# Mutating a minibinder against a probable nicotinate-nucleotide adenylyltransferase

The target is a probable nicotinate-nucleotide adenylyltransferase from Alicyclobacillaceae. Its site combines a helical surface with neighbouring loops, and the binder is a 78-residue miniprotein.

Target sequence: MKTVVLFGGTFDPPHIGHLMMAQLAYEQTECEAVWVMPAPSPPHKEGLLVSPYRVRRDMTAQLIAGSQGLVLCEVEAEREALSFTVDTVRILQEQHPDTEFRFLMGSDSLHDLPTWHGSNELTKRIDFMVAARAEAPFEETYARVKEVLPDLRAHLLRMPMLDVSSTFIRERLEQGKPLCGLVPDMVLETWNRYAGS

Starting binder: MEKEMTAVIRKLSDKERGYKPYLIPIRVKDPDGKIQYFFLQVKFPDDDSEEEIDYYLELLVEMLARLLGASSVRIIFK

Folding the sequences together gives this model.
Amino acid sequence: MKTVVLFGGTFDPPHIGHLMMAQLAYEQTECEAVWVMPAPSPPHKEGLLVSPYRVRRDMTAQLIAGSQGLVLCEVEAEREALSFTVDTVRILQEQHPDTEFRFLMGSDSLHDLPTWHGSNELTKRIDFMVAARAEAPFEETYARVKEVLPDLRAHLLRMPMLDVSSTFIRERLEQGKPLCGLVPDMVLETWNRYAGS
Amino acid sequence: MEKEMTAVIRKLSDKERGYKPYLIPIRVKDPDGKIQYFFLQVKFPDDDSEEEIDYYLELLVEMLARLLGASSVRIIFK
């Protein structure tokens, strides 16, 4: 039985925090691969435009280039009907019956998981890995979410507390401040080419 | 020409219980001689061992160097 970790996100832009999550998942699960999946239709953020999928896909590929075990996955974009994670997981499980899929997410996503379409079915199908800064907040959130989603199986991905986010990156770019490797140069070039349009 | 990166790993005294804070000043010199500075803050739970912390810190610096395209990397533990 092969193990593959699914890592979905907006990645606008992707950054070292995302890379660290994916790399630690690869190492701690000893999986065959981490499939990094830019969302084709990510949730809207108030007052913030989301870069086009093609741009976010290219930046994601650039972030993970050269990292053993990290693979770009476009399955959600290739299928018009895949609007929800539960559908993505169902189809991947059908296409890969010899693969055990696990789903990697951050703590904020775990908190919001009950609001996801088909979340009850999703938690029956797949185990979750949750990147969390500290064990106690993870355990508290997990216990609360499990009251609503009793089939949830979530495991802590141990990760240091690193204060980097796509919002932080965008703010620094807007202010003309240096990024010092928080994103690859190619990601920055791709961002600059499209962000001003 | 390739970029040169120096990362200084400093363990901080933290007044908050339960964490071991680190500050990582990063200095990057471009081939043209332009210098950029950045600081990362990283916190570990108190129950993480020194070996685990060293592993995560080295991984973080290696990832930074790769993302920068740096061919020369100097890591200094304080």

The binder's helix lies against target I16, L19, M20 and L24, while its third strand runs alongside target P160 and M161. All structures and binding effects here are computed, not measured.

## Y55->R

Y55, on the binder's helix, hydrogen-bonds to target E27. The arginine variant is predicted to engage the target less strongly than the starting design, our current lead. No reliable pose emerges, so its contacts are unknown, but a complementary charge apparently cannot replace this tyrosine.

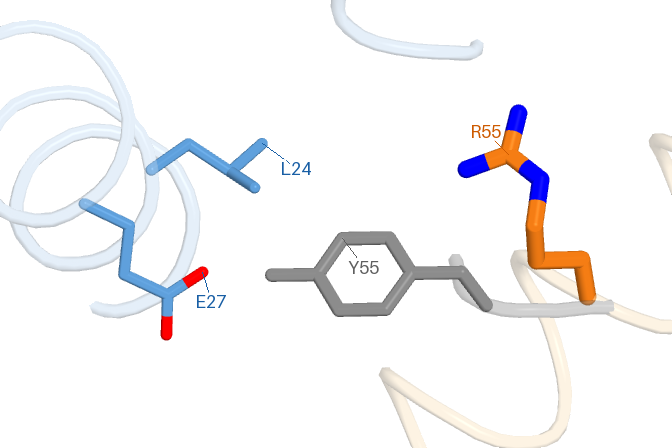
Y55->R near target L24 and E27, with the old side chain gray, the new one orange and target residues blue. Dashes in these pictures mark polar contacts in a single prediction; the text counts only contacts that most of the models share.

## R66->N

Further along the binder's helix, R66 hydrogen-bonds to target S67. With asparagine, the binder is expected to bind about as avidly as the current lead. The shorter side chain makes no persistent contact, suggesting that the bond contributes little. R66 stays.

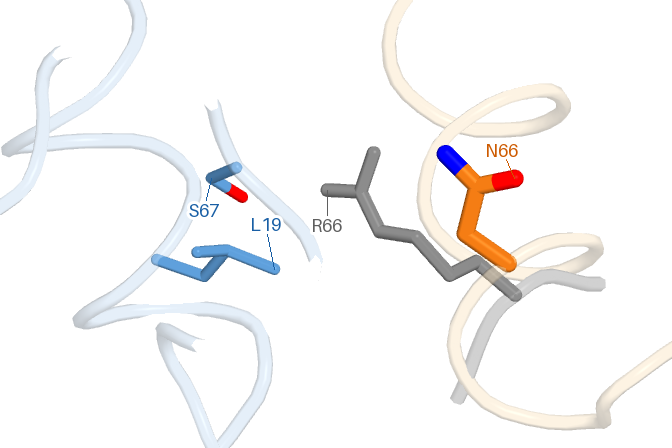
R66->N with target L19 and S67.

## L60->F

The binder's helical L60 sits against target I16, M20 and L162. Against the current lead, L60->F is predicted to make a poorer binder. The model cannot place it with confidence; the ring may be too bulky for this hydrophobic spot.

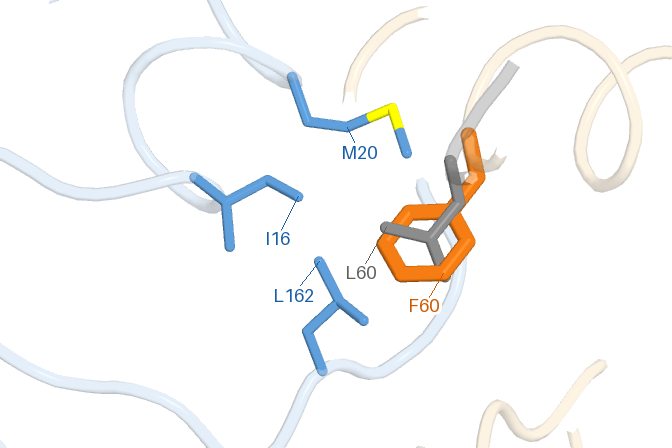
L60->F with target I16, M20 and L162.

## L67->F

Near the end of the binder's helix, L67 touches target I16, L19, G181 and P184. The phenylalanine variant is predicted to bind far more strongly and becomes the current lead. F67 keeps those partners, adds target L63, L182 and V183, and forms a backbone hydrogen bond with target D185. Binder L59 also reaches target M20. The ring likely fills a hydrophobic pocket that leucine leaves partly empty.

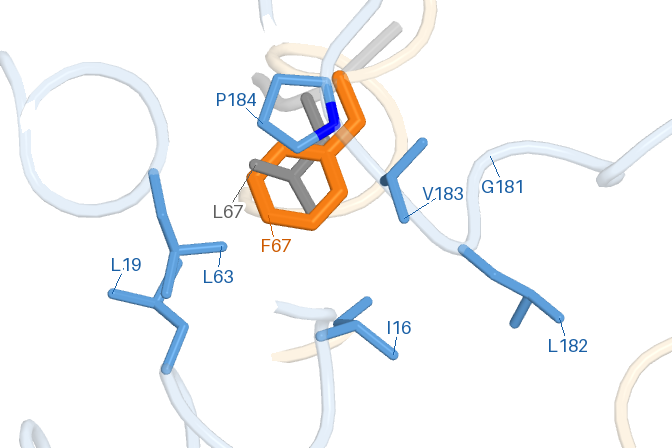
L67->F with target I16, L19, L63, G181, L182, V183 and P184.

## Y55->F

In the current lead, binder Y55 both rests on and hydrogen-bonds to target E27. With phenylalanine, computed affinity decreases. The packing survives but the bond is gone. Taken with the arginine result, this suggests the position needs a hydroxyl presented on a ring, and Y55 stays.

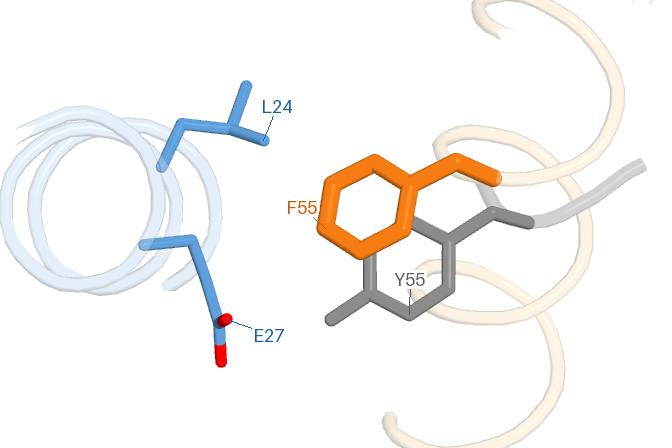
Y55->F with target L24 and E27.

## F38->G

F38, in the binder's third strand, leans on target C180. The glycine variant is predicted to engage the target more strongly and takes over as the current lead. G38 hardly reaches C180, but binder Q41 gains a backbone hydrogen bond with target D163, and binder Y56 picks up target M20. Removing the ring may let the strand settle closer.

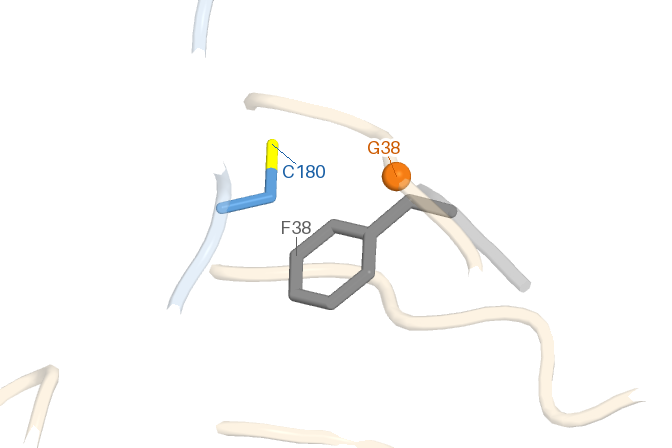
F38->G with target C180.

## V42->F

On the same strand, binder V42 contacts target P160 and L162. The binder with V42->F is expected to bind less avidly than the current lead. F42 retains only L162, and binder Y19 loses target M161. New contacts from binder Q41, Y55 and Y56 do not compensate. The ring probably crowds the strand out of position, so valine stays.

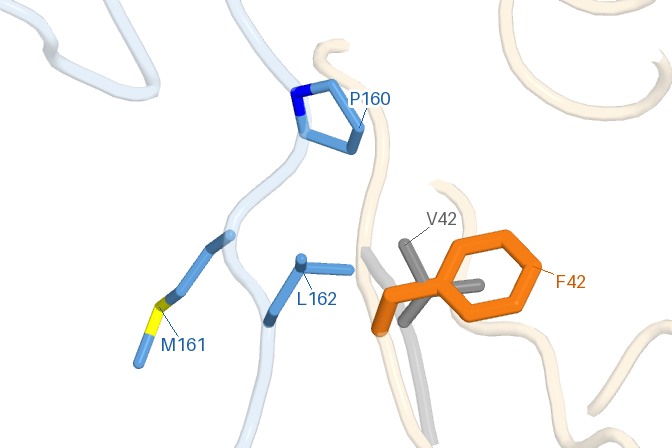
V42->F with target P160, M161 and L162.

## D48->F

D48, in a binder loop, forms a salt bridge with target R158. Against the current lead, D48->F is predicted to give a better binder, and it is carried forward. F48 lies against target R158 and M159, the backbone of binder D47 hydrogen-bonds to R158, and binder V28 meets target C180. An exposed salt bridge is often worth little, and this acidic loop may sit better with one charge fewer.

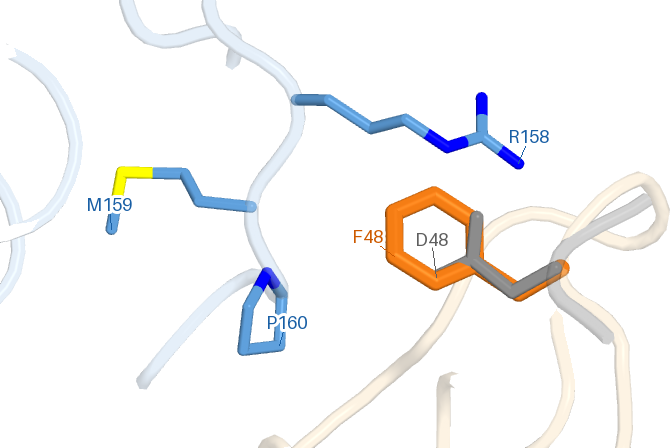
D48->F with target R158, M159 and P160.

## K43->Y

Binder K43 pairs its strand backbone with that of target M161. The tyrosine variant is predicted to bind about as strongly as the current lead. Y43 keeps the hydrogen bond and adds packing on M161; binder Q41 gains packing on target D163, while binder L59 loses target M20. The backbone seems to be what matters, and K43 remains.

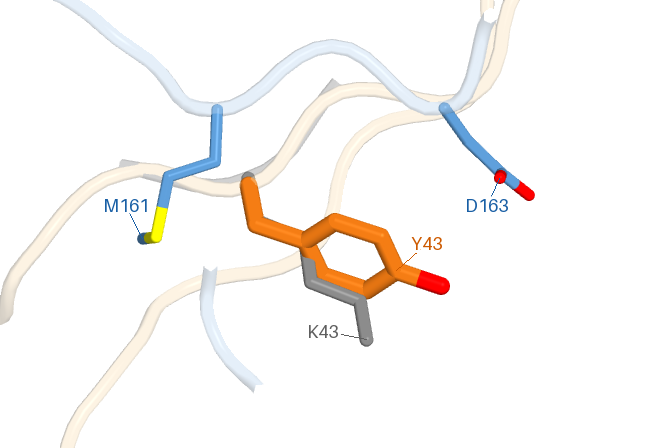
K43->Y with target M161 and D163.

## L68->E

L68, on the binder's helix, covers target C180 and G181. Modelled affinity drops with glutamate, so the current lead stands. E68 only grazes target D185. Binder K3 loses its salt bridge to D185, and binder Q36 and L64 lose target P178 and G181, despite new contacts from binder I26 and V28. An acid probably suits neither this nonpolar patch nor the nearby aspartate.

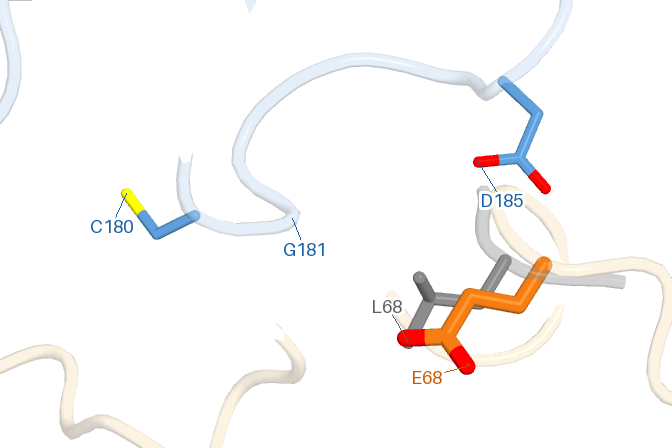
L68->E with target C180, G181 and D185.

## Y37->E

Y37, in the binder's third strand, just brushes target P178 and C180. The glutamate variant is predicted to engage the target about as strongly as the current lead. E37 is equally peripheral, which likely explains the indifference, and the mutation is not kept.

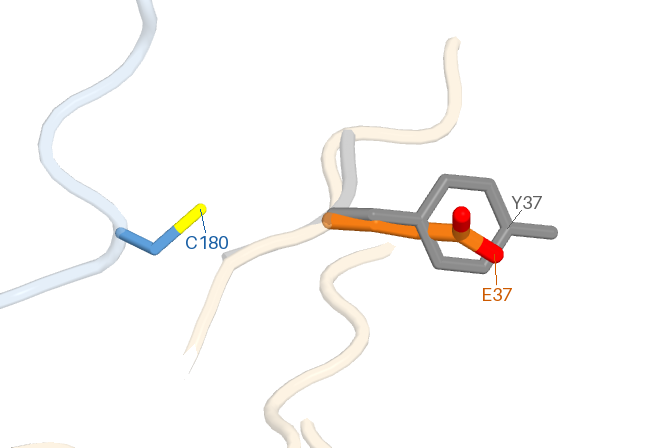
Y37->E with target C180.

## Q41->P

Binder Q41 joins the third strand to target D163 through a backbone hydrogen bond. With proline, the binder is expected to bind less avidly, and the current lead is unchanged. P41 only skims target M161, L162 and D163, and binder Q36 loses target P178. Proline has no amide hydrogen and fits strands poorly, which plausibly breaks the pairing.

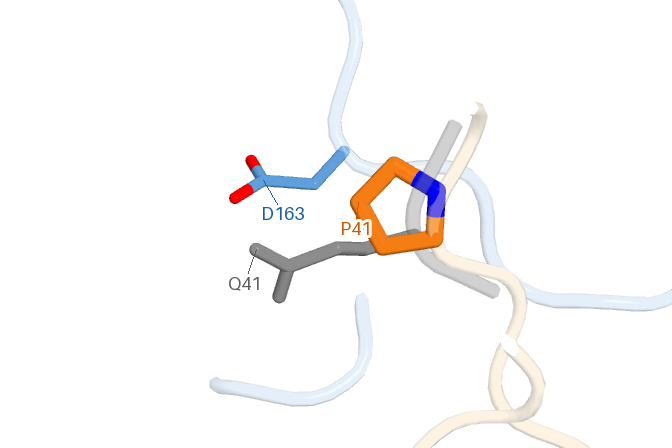
Q41->P with target D163.

## M63->K

On the binder's helix, M63 spans target I16, L19, M20 and Q23. Against the current lead, M63->K is predicted to leave binding about the same. K63 keeps only L19. Binder Y56 loses target M20 and binder R66 loses target S67, while binder L64 gains target L182. The contacts do not explain why these losses cost so little. M63 stays.

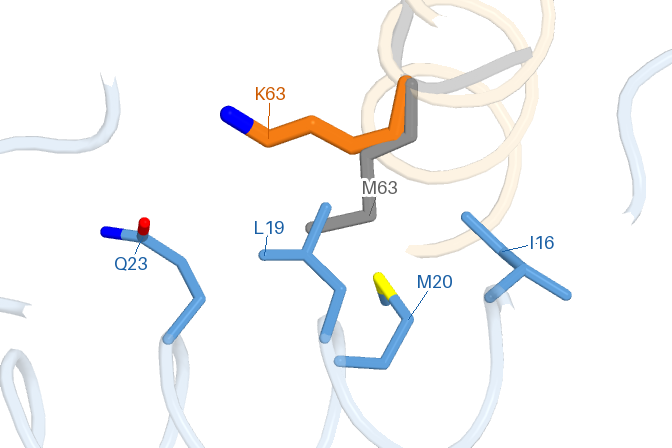
M63->K with target I16, L19, M20 and Q23.

## F48->L

The binder's loop residue F48 rests on target R158 and M159. The leucine variant is predicted to bind about as strongly and is not adopted. L48 scarcely touches R158 and binder D47 loses its backbone bond there, while binder L40 gains target L162 and L182. The earlier gain may therefore owe more to removing aspartate than to adding a ring.

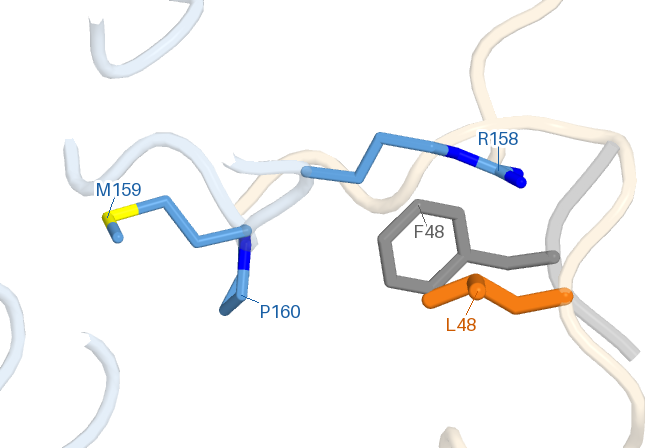
F48->L with target R158, M159 and P160.

## Y56->W

Y56, on the binder's helix, nestles against target M20, L24 and P160 and hydrogen-bonds to the backbone of target R158. With tryptophan, computed affinity falls below that of the current lead. W56 keeps the packing but not the bond, and binder L59 and L60 lose target M20 and I16, respectively. The larger ring may wedge the helix away, so tyrosine stays.

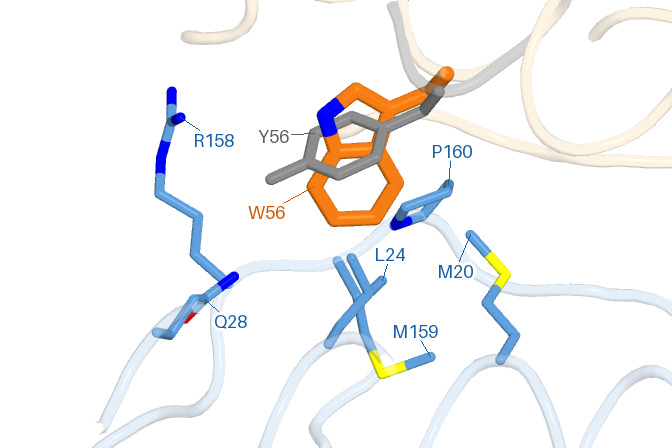
Y56->W with target M20, L24, Q28, R158, M159 and P160.

## Q41->K

Binder Q41 holds target D163 through its backbone. The lysine variant is predicted to engage the target about as strongly as the current lead, which stands. K41 keeps that bond and adds no salt bridge. As with proline, the result points to the main chain as the working part.

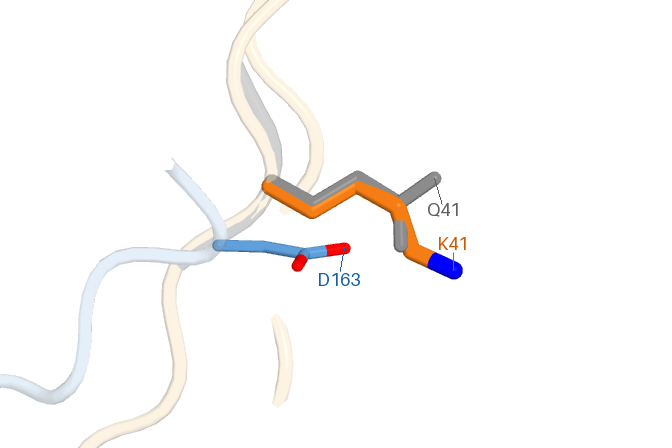
Q41->K with target D163.

## M63->V

Binder M63 lies across target I16, L19, M20 and Q23. With valine, the binder is expected to bind about as avidly as the current lead. V63 reaches only I16; binder Y56 again loses target M20, and binder L64 again gains target L182. That repacking may offset the losses in both variants at this position. Methionine is retained.

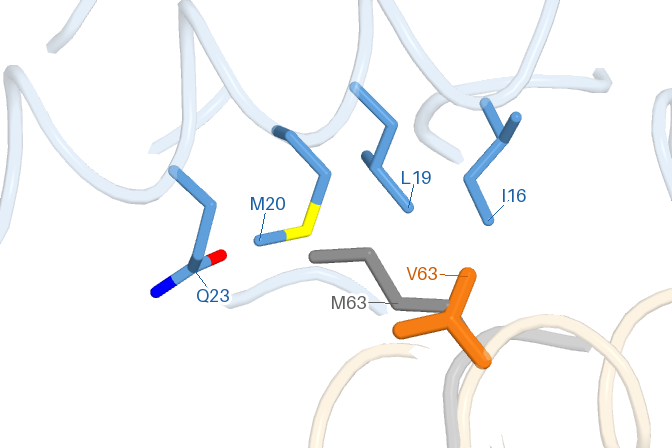
M63->V with target I16, L19, M20 and Q23.

## F48->Y

Binder F48 packs against target R158 and M159. Against the current lead, F48->Y is predicted to leave binding essentially unchanged, so F48 stays. Y48 rests on R158 and hydrogen-bonds to the M159 backbone. Binder L59 gains target L24, but binder D47 loses its backbone bond to R158 and binder Y56 loses target M20. Each uncharged replacement tried here seems to serve similarly.

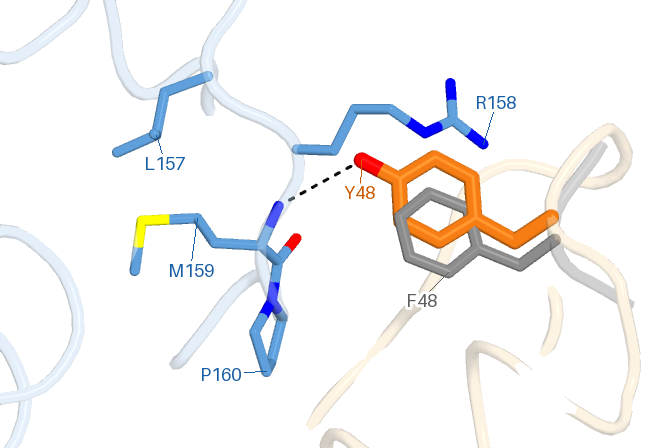
F48->Y with target L157, R158, M159 and P160.

## What this target wants

The best design carries F38->G/D48->F/L67->F. Its modelled interface is confident, and it is predicted to bind far more strongly than the start.

Final binder: MEKEMTAVIRKLSDKERGYKPYLIPIRVKDPDGKIQYGFLQVKFPDDFSEEEIDYYLELLVEMLARFLGASSVRIIFK

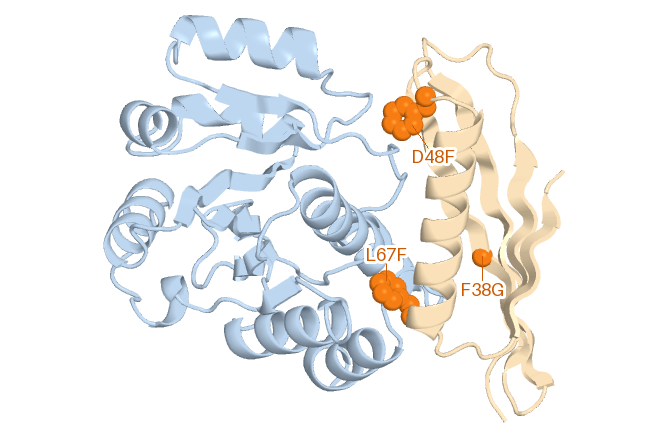
The final complex, with the target pale blue, the binder pale orange and side chains that differ from the start as orange spheres.

The predictions favor a hydrophobic helix face anchored by binder F67, in the pocket between target I16, L19 and L63 and the target's G181 to P184 loop. They favor leucine at binder positions 60 and 68, and tyrosine at 55 and 56, where it can hydrogen-bond to target E27 and the R158 backbone.

Along the binder's third strand, they favor backbone pairing from positions 41 and 43 to target D163 and M161, a compact valine at 42, and glycine over phenylalanine at 38. Binder position 48 does better uncharged, while 37, 43, 63 and 66 tolerate the substitutions tried.

In the binder, the predictions argue against extra bulk at 42, 56 and 60, proline at 41, an acid at 48 or 68, and giving up the tyrosine at 55.